# Reading a nanobody interface through its mutants

The starting design is a 119-residue nanobody aimed at the methylated-DNA-[protein]-cysteine S-methyltransferase DNA binding domain-containing protein of Crenobacter cavernae. All structures and outcomes here are computed, and none has been checked by experiment.

Target sequence: MTLPNDFTARLAAQLAAVPEGRVVSYGQLSELAGRPRHARHVGQWLKHLPEASGLPWQRVVASDGTIPERGEGRADWQRMLLEEEGVPFKRDGRVDMTLARWIPEG

Starting nanobody: QVQLQESGGGLVQAGGSLRLSCAASGITFSNKALAWYRQTPGKQRERIAIILPGGFIIYVDSVKGRFTISRDDAKNTMYLQMNSLIPEDTAVYYCNLMMLEGGRLIRFWGRGTQVTVSS

Modelled complex:
């Protein structure tokens, strides 16, 4: 099923706003873009982002801080990028969402 | 043995441009991540641009729109085009090549090239 153009434009706008050193969950991003409970569609959209988009896709993680394996070592690259941004991780390798989750200003 | 050699640094006036190159020997760029880092005295080395395997490019905000990273895998060379330079861009710029081997991240670094931007 094709995602609506207005939803994907709002996803891109919200993702572009996530600051360095912060993360959002797939569900949070779907809610910020105006369609709560569309986390799976957000994941599908992220998988197909154009190479030159410049969007900070690395700042999207699971709600529990898990970085899902997507093949080709992408989870390891994402972890490296987040560590360099100063994102805190728990000892089990998950992002510490209590400290890292982005709280947009209203 | 893997060697990375940066070139193209130097002194430039604010508003000017430079193009940095990084040539590799002993390793090919295919399936590797490539990045430019920079470091000023007393500060930690900062990643400013990266190309991942698969071609995704990420810049830090301070260089977006001014700097362009690119790669030419046939020539085993990476580039950084730096436009609209400002004195805050003054730093040693390092080439970084990264690969995953058995789930471990392995990095190789160049020697660095000095970029100095005068006002």
């Amino acid at each position: 099923m094709t995602l609506p153009n207005d939803f994907t434009a709002r996803l891109a706008a919200q993702l572009a706003a996530v600051p360095e050193g912060r993360v959002v969950s797939y569900g949070q991003l779907s809610e910020l873009a105006g369609r709560p409970r569309h986390a799976r569609h957000v994941g599908q959209w992220l998988k197909h982002l154009p190479e030159a988009s410049g969007l900070p896709w690395q700042r999207v993680v699971a709600s529990d801080g898990t970085i899902p394996e997507r093949g080709e070592g992408r989870a390891d690259w994402q972890r490296m990028l987040l560590e360099e941004e100063g994102v805190p991780f728990k000892r089990d390798g998950r992002v510490d969402m209590t400290l890292a989750r982005w709280i947009p200003e209203g | 043995q893997v060697q990375l050699q940066e070139s193209g640094g130097g002194l430039v006036q604010a508003g000017g441009s430079l193009r940095l190159s990084c040539a590799a020997s002993g390793i090919t760029f295919s399936n590797k991540a490539l990045a430019w880092y920079r470091q000023t005295p007393g500060k930690q080395r900062e990643r400013i641009a990266i190309i991942l395997p698969g071609g995704f490019i990420i810049y830090v905000d301070s260089v977006k729109g001014r700097f362009t990273i690119s790669r030419d895998d046939a020539k085993n060379t990476m580039y950084l085009q730096m436009n609209s330079l400002i004195p805050e861009d003054t730093a040693v710029y390092y080439c970084n090549l990264m690969m995953l081997e058995g789930g471990r991240l392995i990095r190789f670094w160049g020697r660095g090239t000095q970029v100095t931007v005068s006002s």

Residues are numbered sequentially along each chain, without an antibody numbering scheme.

The nanobody sits across a helical stretch of the target and a neighbouring loop. Its three binding loops meet at the target's Trp77, with Ala33 from CDR1, Leu52 and Pro53 from CDR2, and Met98, Leu100 and Leu105 from CDR3. CDR2 also covers the target's Trp57 and Leu81. From the framework, Tyr37 hydrogen-bonds to the target's Glu84, which forms salt bridges with the binder's Arg47 and Arg107.

## 1. What does proline 53 to serine do in CDR2?

Prediction: The modelled interface deteriorates. Pro53 rests against the target's Trp77, while the serine mutant finds no reliable binding position. Serine is more polar and frees the backbone, but without a pose the cause stays open.

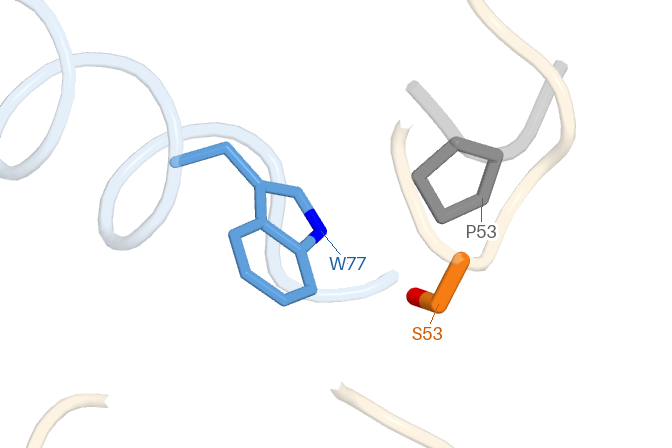
Proline 53 to serine beside Trp77, with the old side chain gray, the new one orange and target residues blue. Dashes in these pictures mark polar contacts in a single prediction; some don't hold up in repeat predictions, and the text doesn't count them.

## 2. How does isoleucine 50 to leucine fare in CDR2?

Prediction: The change is expected to weaken binding. Ile50 lies against the target's Leu81, and with leucine the complex cannot be placed with confidence. The two side chains are isomers, so shape may matter here as well as hydrophobicity.

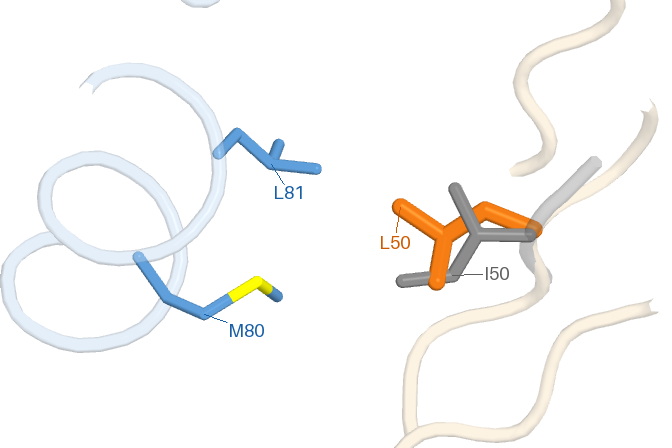
Isoleucine 50 to leucine, with the target's Met80 and Leu81.

## 3. What follows from alanine 33 to arginine in CDR1?

Prediction: The modelled complex is strongly destabilized. Alanine's methyl group touches the target's Trp77, and the mutant has no dependable pose. A long, charged side chain probably lacks room so close to that ring.

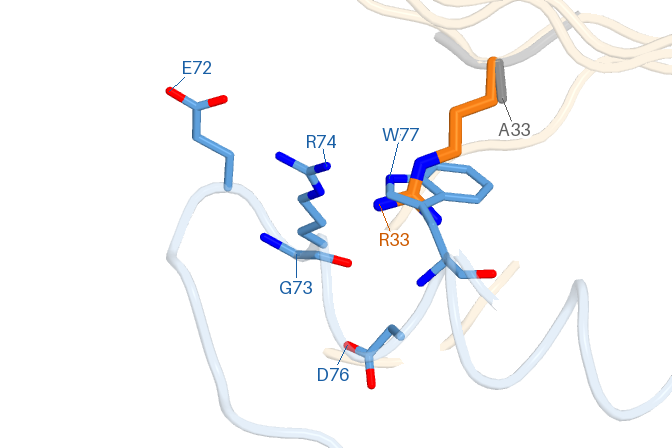
Alanine 33 to arginine, laid onto the earlier pose near the target's Arg74, Asp76 and Trp77.

## 4. What about phenylalanine 56 to glycine with leucine 100 to phenylalanine?

Prediction: The modelled interface improves, and this mutant becomes the best design so far. In CDR2, Phe56 lies against the target's Leu49, Trp57 and Arg74; glycine gives that up and makes a backbone hydrogen bond to Glu51. In CDR3, Phe100 keeps leucine's contacts with the target's Asp76 and Trp77 but loses Gly73. The binder's Leu105 also leaves the target's Met80.

A more flexible CDR2 or an aromatic partner for Trp77 could account for the gain, but the two changes cannot be separated.

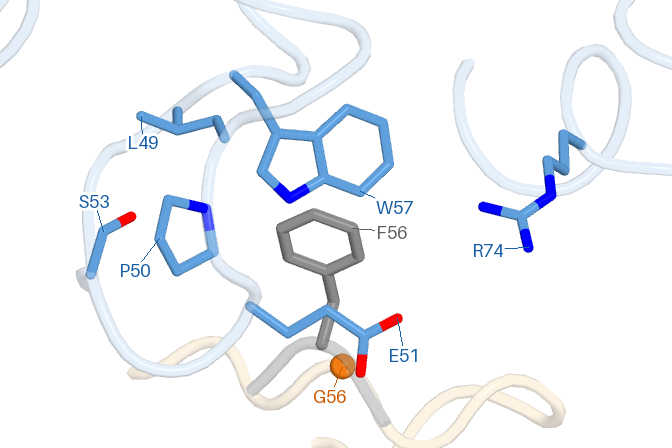
Phenylalanine 56 to glycine among the target's Leu49, Glu51, Trp57 and Arg74.

## 5. Where does leucine 105 to alanine lead in CDR3?

Prediction: This mutant is expected to be a weaker binder. Leu105 reaches the target's Trp77, whereas alanine makes no lasting contact. The shorter side chain probably leaves part of the ring uncovered.

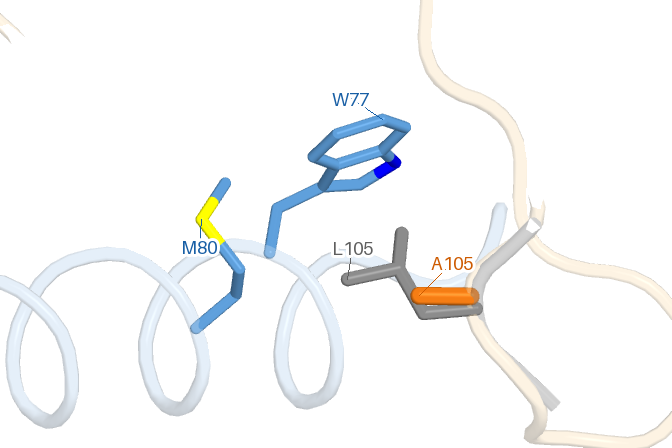
Leucine 105 to alanine, with the target's Trp77 and Met80.

## 6. What does phenylalanine 100 to isoleucine do in CDR3?

Prediction: The change is predicted to be deleterious. Both side chains touch the target's Asp76 and Trp77, so the contacts alone do not explain it. A broad, flat ring may cover this surface better than a branched chain.

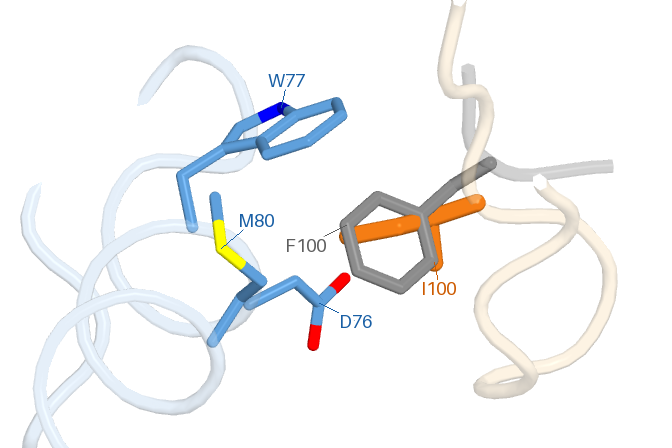
Phenylalanine 100 to isoleucine near the target's Asp76, Trp77 and Met80.

## 7. How does phenylalanine 100 to proline compare?

Prediction: The modelled interface deteriorates sharply. The packing against the target's Asp76 and Trp77 gives way to an uncertain pose. Proline removes the aromatic surface and restricts the backbone, which may also distort CDR3.

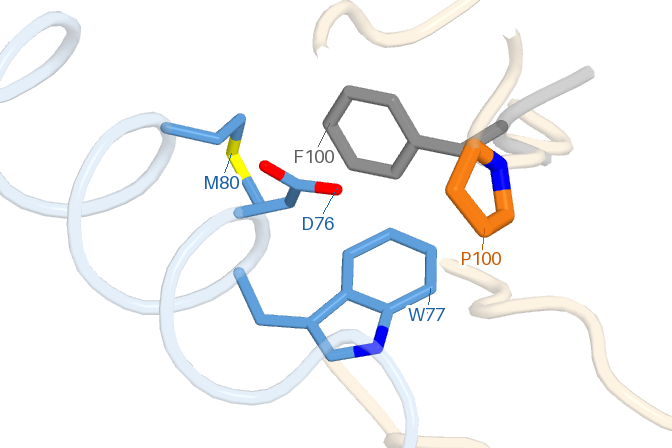
Phenylalanine 100 to proline near the target's Asp76, Trp77 and Met80.

## 8. What follows from isoleucine 58 to leucine in CDR2?

Prediction: The change is predicted to strengthen binding and joins the best design so far. Leucine touches the same target residues as isoleucine, Trp57 and Leu81, while the hydrogen bond from the binder's Gly56 to the target's Glu51 disappears. These contacts do not account for the gain. Perhaps branching farther from the backbone suits this hydrophobic patch.

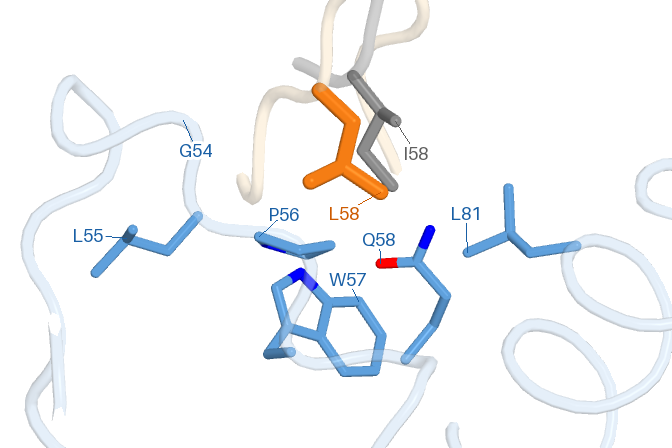
Isoleucine 58 to leucine, with the target's Pro56, Trp57, Gln58 and Leu81.

## 9. How does leucine 52 to phenylalanine fare in CDR2?

Prediction: The complex is predicted to be destabilized. Leu52 now touches the target's Trp57, Trp77 and Leu81, and phenylalanine keeps them all. No lost contact explains the result, though a rigid ring may fit less easily between these bulky neighbours.

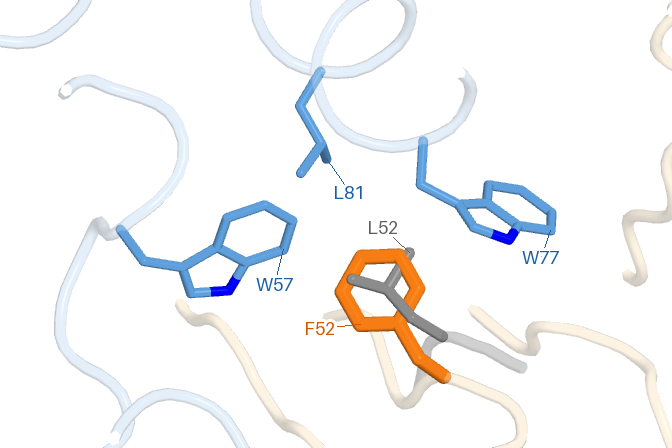
Leucine 52 to phenylalanine among the target's Trp57, Trp77 and Leu81.

## 10. What does proline 53 to leucine do in CDR2?

Prediction: A much weaker binder is expected. Proline's contact with the target's Trp77 is replaced by no trustworthy pose, as with serine. Hydrophobicity alone therefore seems insufficient here, and the loop's shape may be involved.

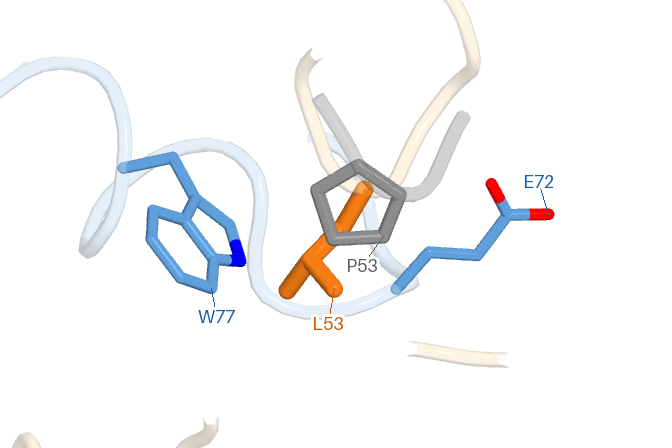
Proline 53 to leucine, laid onto the earlier pose beside the target's Glu72 and Trp77.

## 11. Where does leucine 58 to tyrosine lead in CDR2?

Prediction: The change is predicted to be strongly deleterious. Tyrosine hydrogen-bonds to the target's Arg59 but abandons leucine's contacts with Trp57 and Leu81. The binder's Leu52 loses Leu81 too. The new polar bond appears to be poor compensation for that hydrophobic packing.

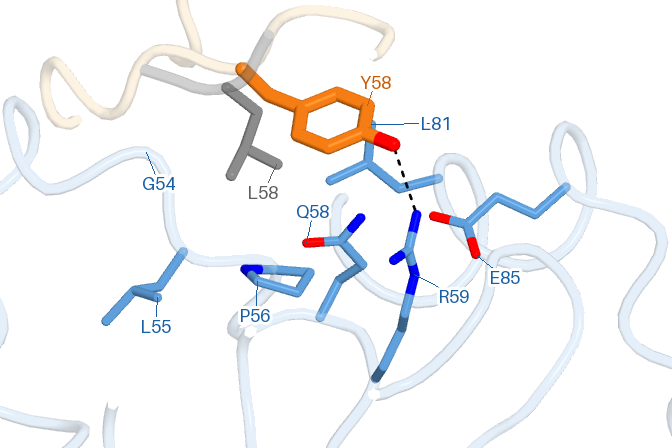
Leucine 58 to tyrosine, with the target's Gln58, Arg59, Leu81 and Glu85.

## 12. What about leucine 58 to isoleucine with arginine 107 to histidine?

Prediction: The modelled interface deteriorates markedly. In CDR2, Ile58 keeps the target's Trp57 and Leu81 and adds Gln58. In CDR3, His107 has no steady contact to replace arginine's salt bridge with the target's Glu84. Elsewhere on the binder, Tyr37 loses its hold on Glu84 and Leu52 leaves Leu81, while Leu105 regains Met80.

Isoleucine alone would simply undo mutant 8. The larger drop suggests an added cost from histidine, which is shorter than arginine and usually uncharged.

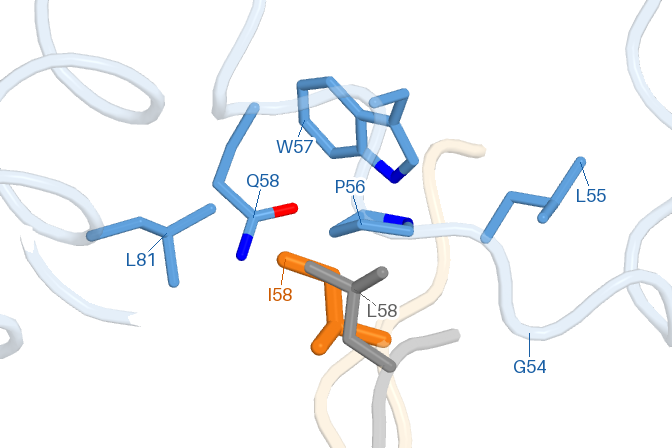
Leucine 58 to isoleucine, with the target's Trp57, Gln58 and Leu81.

## 13. How does alanine 33 to tryptophan fare in CDR1?

Prediction: Binding is predicted to weaken greatly. Where alanine sits against the target's Trp77, tryptophan yields no convincing pose. Arginine fares similarly despite its different chemistry, which points to size as the likely problem.

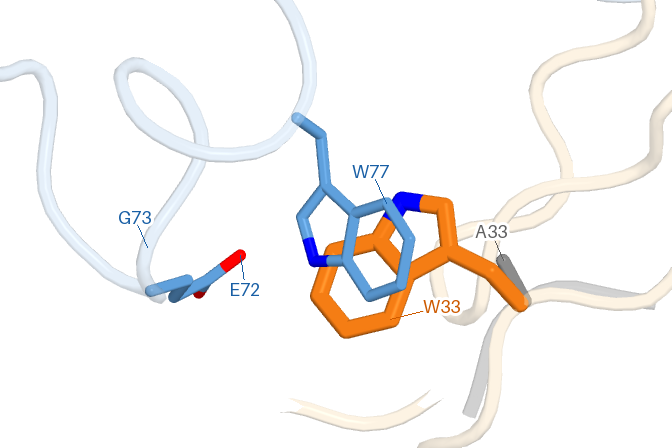
Alanine 33 to tryptophan, laid onto the earlier pose near the target's Glu72, Gly73 and Trp77.

## 14. What about isoleucine 50 to tyrosine with leucine 58 to arginine?

Prediction: The pair is predicted to destabilize the complex severely. Both original CDR2 residues touch the target's Leu81, and Leu58 also meets Trp57. The mutant cannot be positioned reliably. Larger, more polar side chains plausibly clash with this patch, though neither change can be singled out.

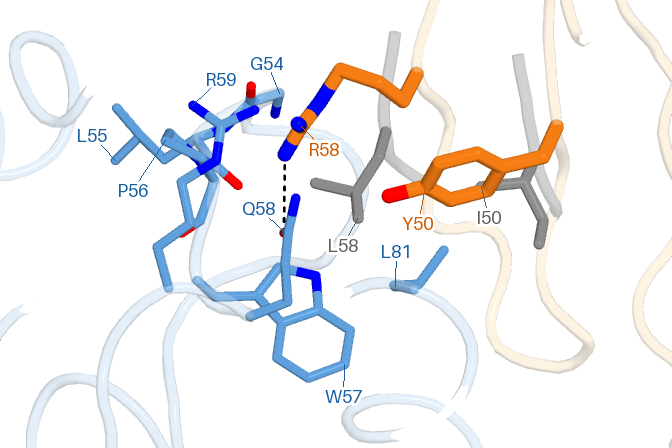
Leucine 58 to arginine and isoleucine 50 to tyrosine, with the target's Trp57, Arg59 and Leu81.

## 15. What does glycine 55 to phenylalanine do in CDR2?

Prediction: The change is predicted to be beneficial, making this the best design so far. Gly55 only grazes the target's Glu51, whereas phenylalanine lies against Glu72, Arg74 and Trp77. The ring probably fills unused space, meeting both the tryptophan and the nonpolar stems of the charged residues. It also restores a contact with Arg74, which the binder's Phe56 makes in the starting design.

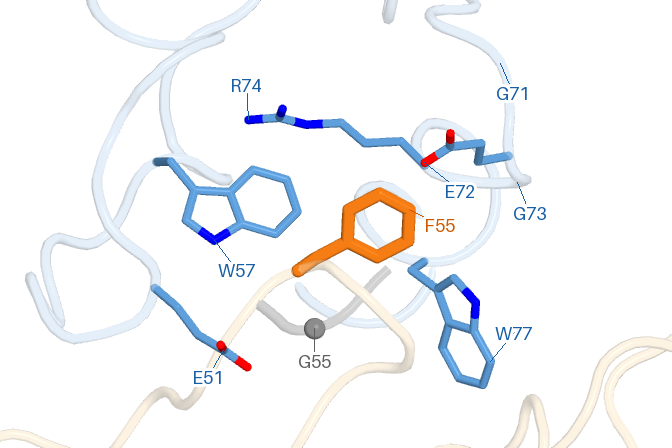
Glycine 55 to phenylalanine, with the target's Glu51, Glu72, Arg74 and Trp77.

## 16. What about phenylalanine 55 to methionine with phenylalanine 100 to tryptophan?

Prediction: The pair is predicted to be neutral, and both phenylalanines stay. In CDR2, Met55 keeps the target's Arg74 and Trp77 and trades Glu72 for Trp57. In CDR3, Trp100 touches the target's Asp76 and Trp77 as before. Both sites may accept other large hydrophobic groups, although a gain at one could mask a loss at the other.

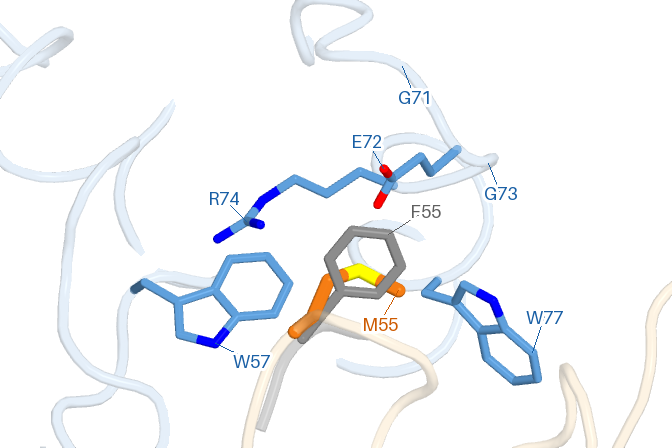
Phenylalanine 55 to methionine, with the target's Trp57, Glu72, Arg74 and Trp77.

## 17. How does leucine 58 to phenylalanine fare in CDR2?

Prediction: This mutant is expected to be a far weaker binder. Phenylalanine keeps the target's Trp57 but loses Leu81, as does the binder's Ile50. Tyrosine also loses Leu81, so the difficulty seems to lie with the bulky ring, with or without a hydroxyl.

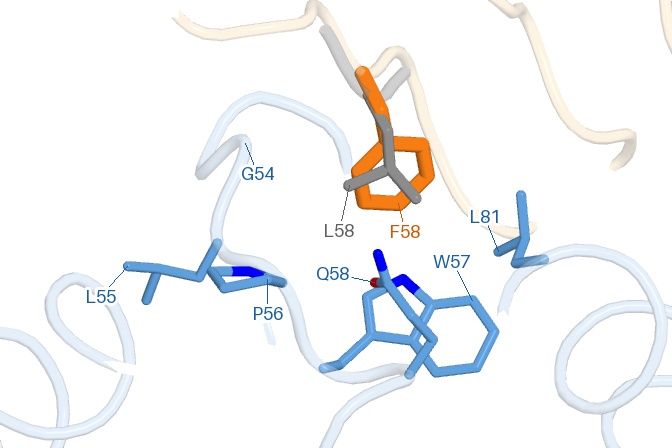
Leucine 58 to phenylalanine, with the target's Pro56, Trp57 and Leu81.

## 18. What about alanine 33 to phenylalanine with glycine 56 to serine?

Prediction: The modelled interface deteriorates steeply. Beforehand, Ala33 in CDR1 touches the target's Trp77 and Gly56 in CDR2 just brushes Glu51; afterwards no pose is dependable. Crowding at position 33 would fit the arginine and tryptophan results, but serine's share is unknown.

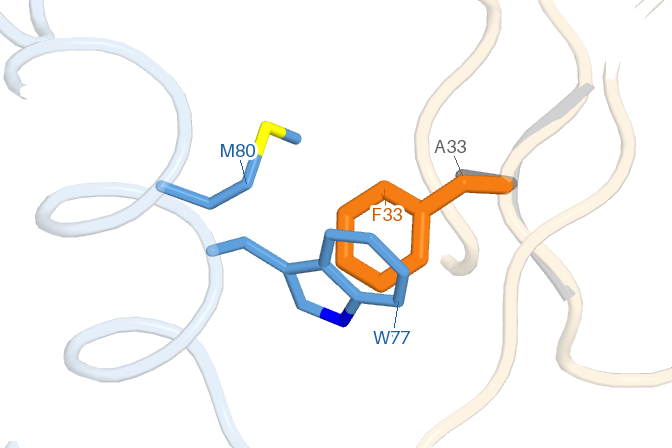
Alanine 33 to phenylalanine, laid onto the earlier pose beside the target's Trp77 and Met80.

## 19. What does proline 53 to glutamate do in CDR2?

Prediction: The modelled interface is essentially as good as before, and proline stays. Glutamate gives up the target's Trp77 and only skims Glu51, while the binder's Leu52 loses Trp57. However, the backbones of the binder's Gly54 and Phe55 gain hydrogen bonds to the target's Glu51 and Trp57, respectively.

These bonds may offset the lost packing. Serine and leucine appear here only in designs without Phe55, so the tolerance could come from either glutamate or its new surroundings.

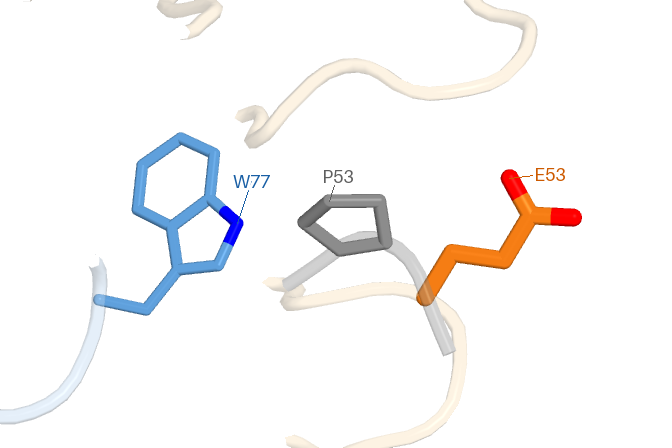
Proline 53 to glutamate beside the target's Trp77.

## What this target wants from a binder

The best design overall is mutant 15. It carries glycine 55 to phenylalanine, phenylalanine 56 to glycine, isoleucine 58 to leucine and leucine 100 to phenylalanine. Its interface is modelled with confidence, and it is predicted to bind far better than the starting design.

Final nanobody: QVQLQESGGGLVQAGGSLRLSCAASGITFSNKALAWYRQTPGKQRERIAIILPGFGILYVDSVKGRFTISRDDAKNTMYLQMNSLIPEDTAVYYCNLMMFEGGRLIRFWGRGTQVTVSS

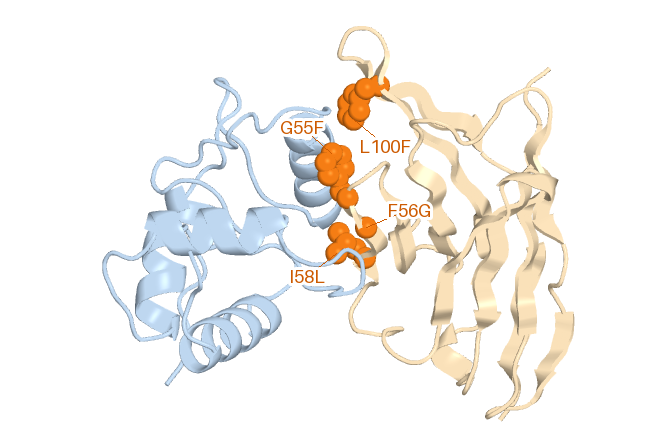
The final complex, with the target pale blue, the binder pale orange and side chains that differ from the start as orange spheres.

The predictions favor a hydrophobic surround for the target's Trp77. On the binder, that means a small alanine at 33, leucines at 52 and 105, a large hydrophobic side chain at 55 and an aromatic ring at 100. Met98 and Pro53 complete the surround, though Met98 is untested and glutamate can stand in at 53 in the final design. Gly56 accompanies these residues without a separately established benefit.

At the target's Leu81 and Trp57, the predictions favor aliphatic side chains of a particular shape: isoleucine at binder position 50 and leucine at 58. At the target's Glu84, they favor keeping the polar network of the binder's Tyr37, Arg47 and Arg107, although only Arg107 is varied, and only alongside another change.

The changes predicted to be worth avoiding are bulk at 33, aromatic rings at 52 or 58, isoleucine or proline at 100, a shortened side chain at 105, and serine or leucine at 53, at least without Phe55.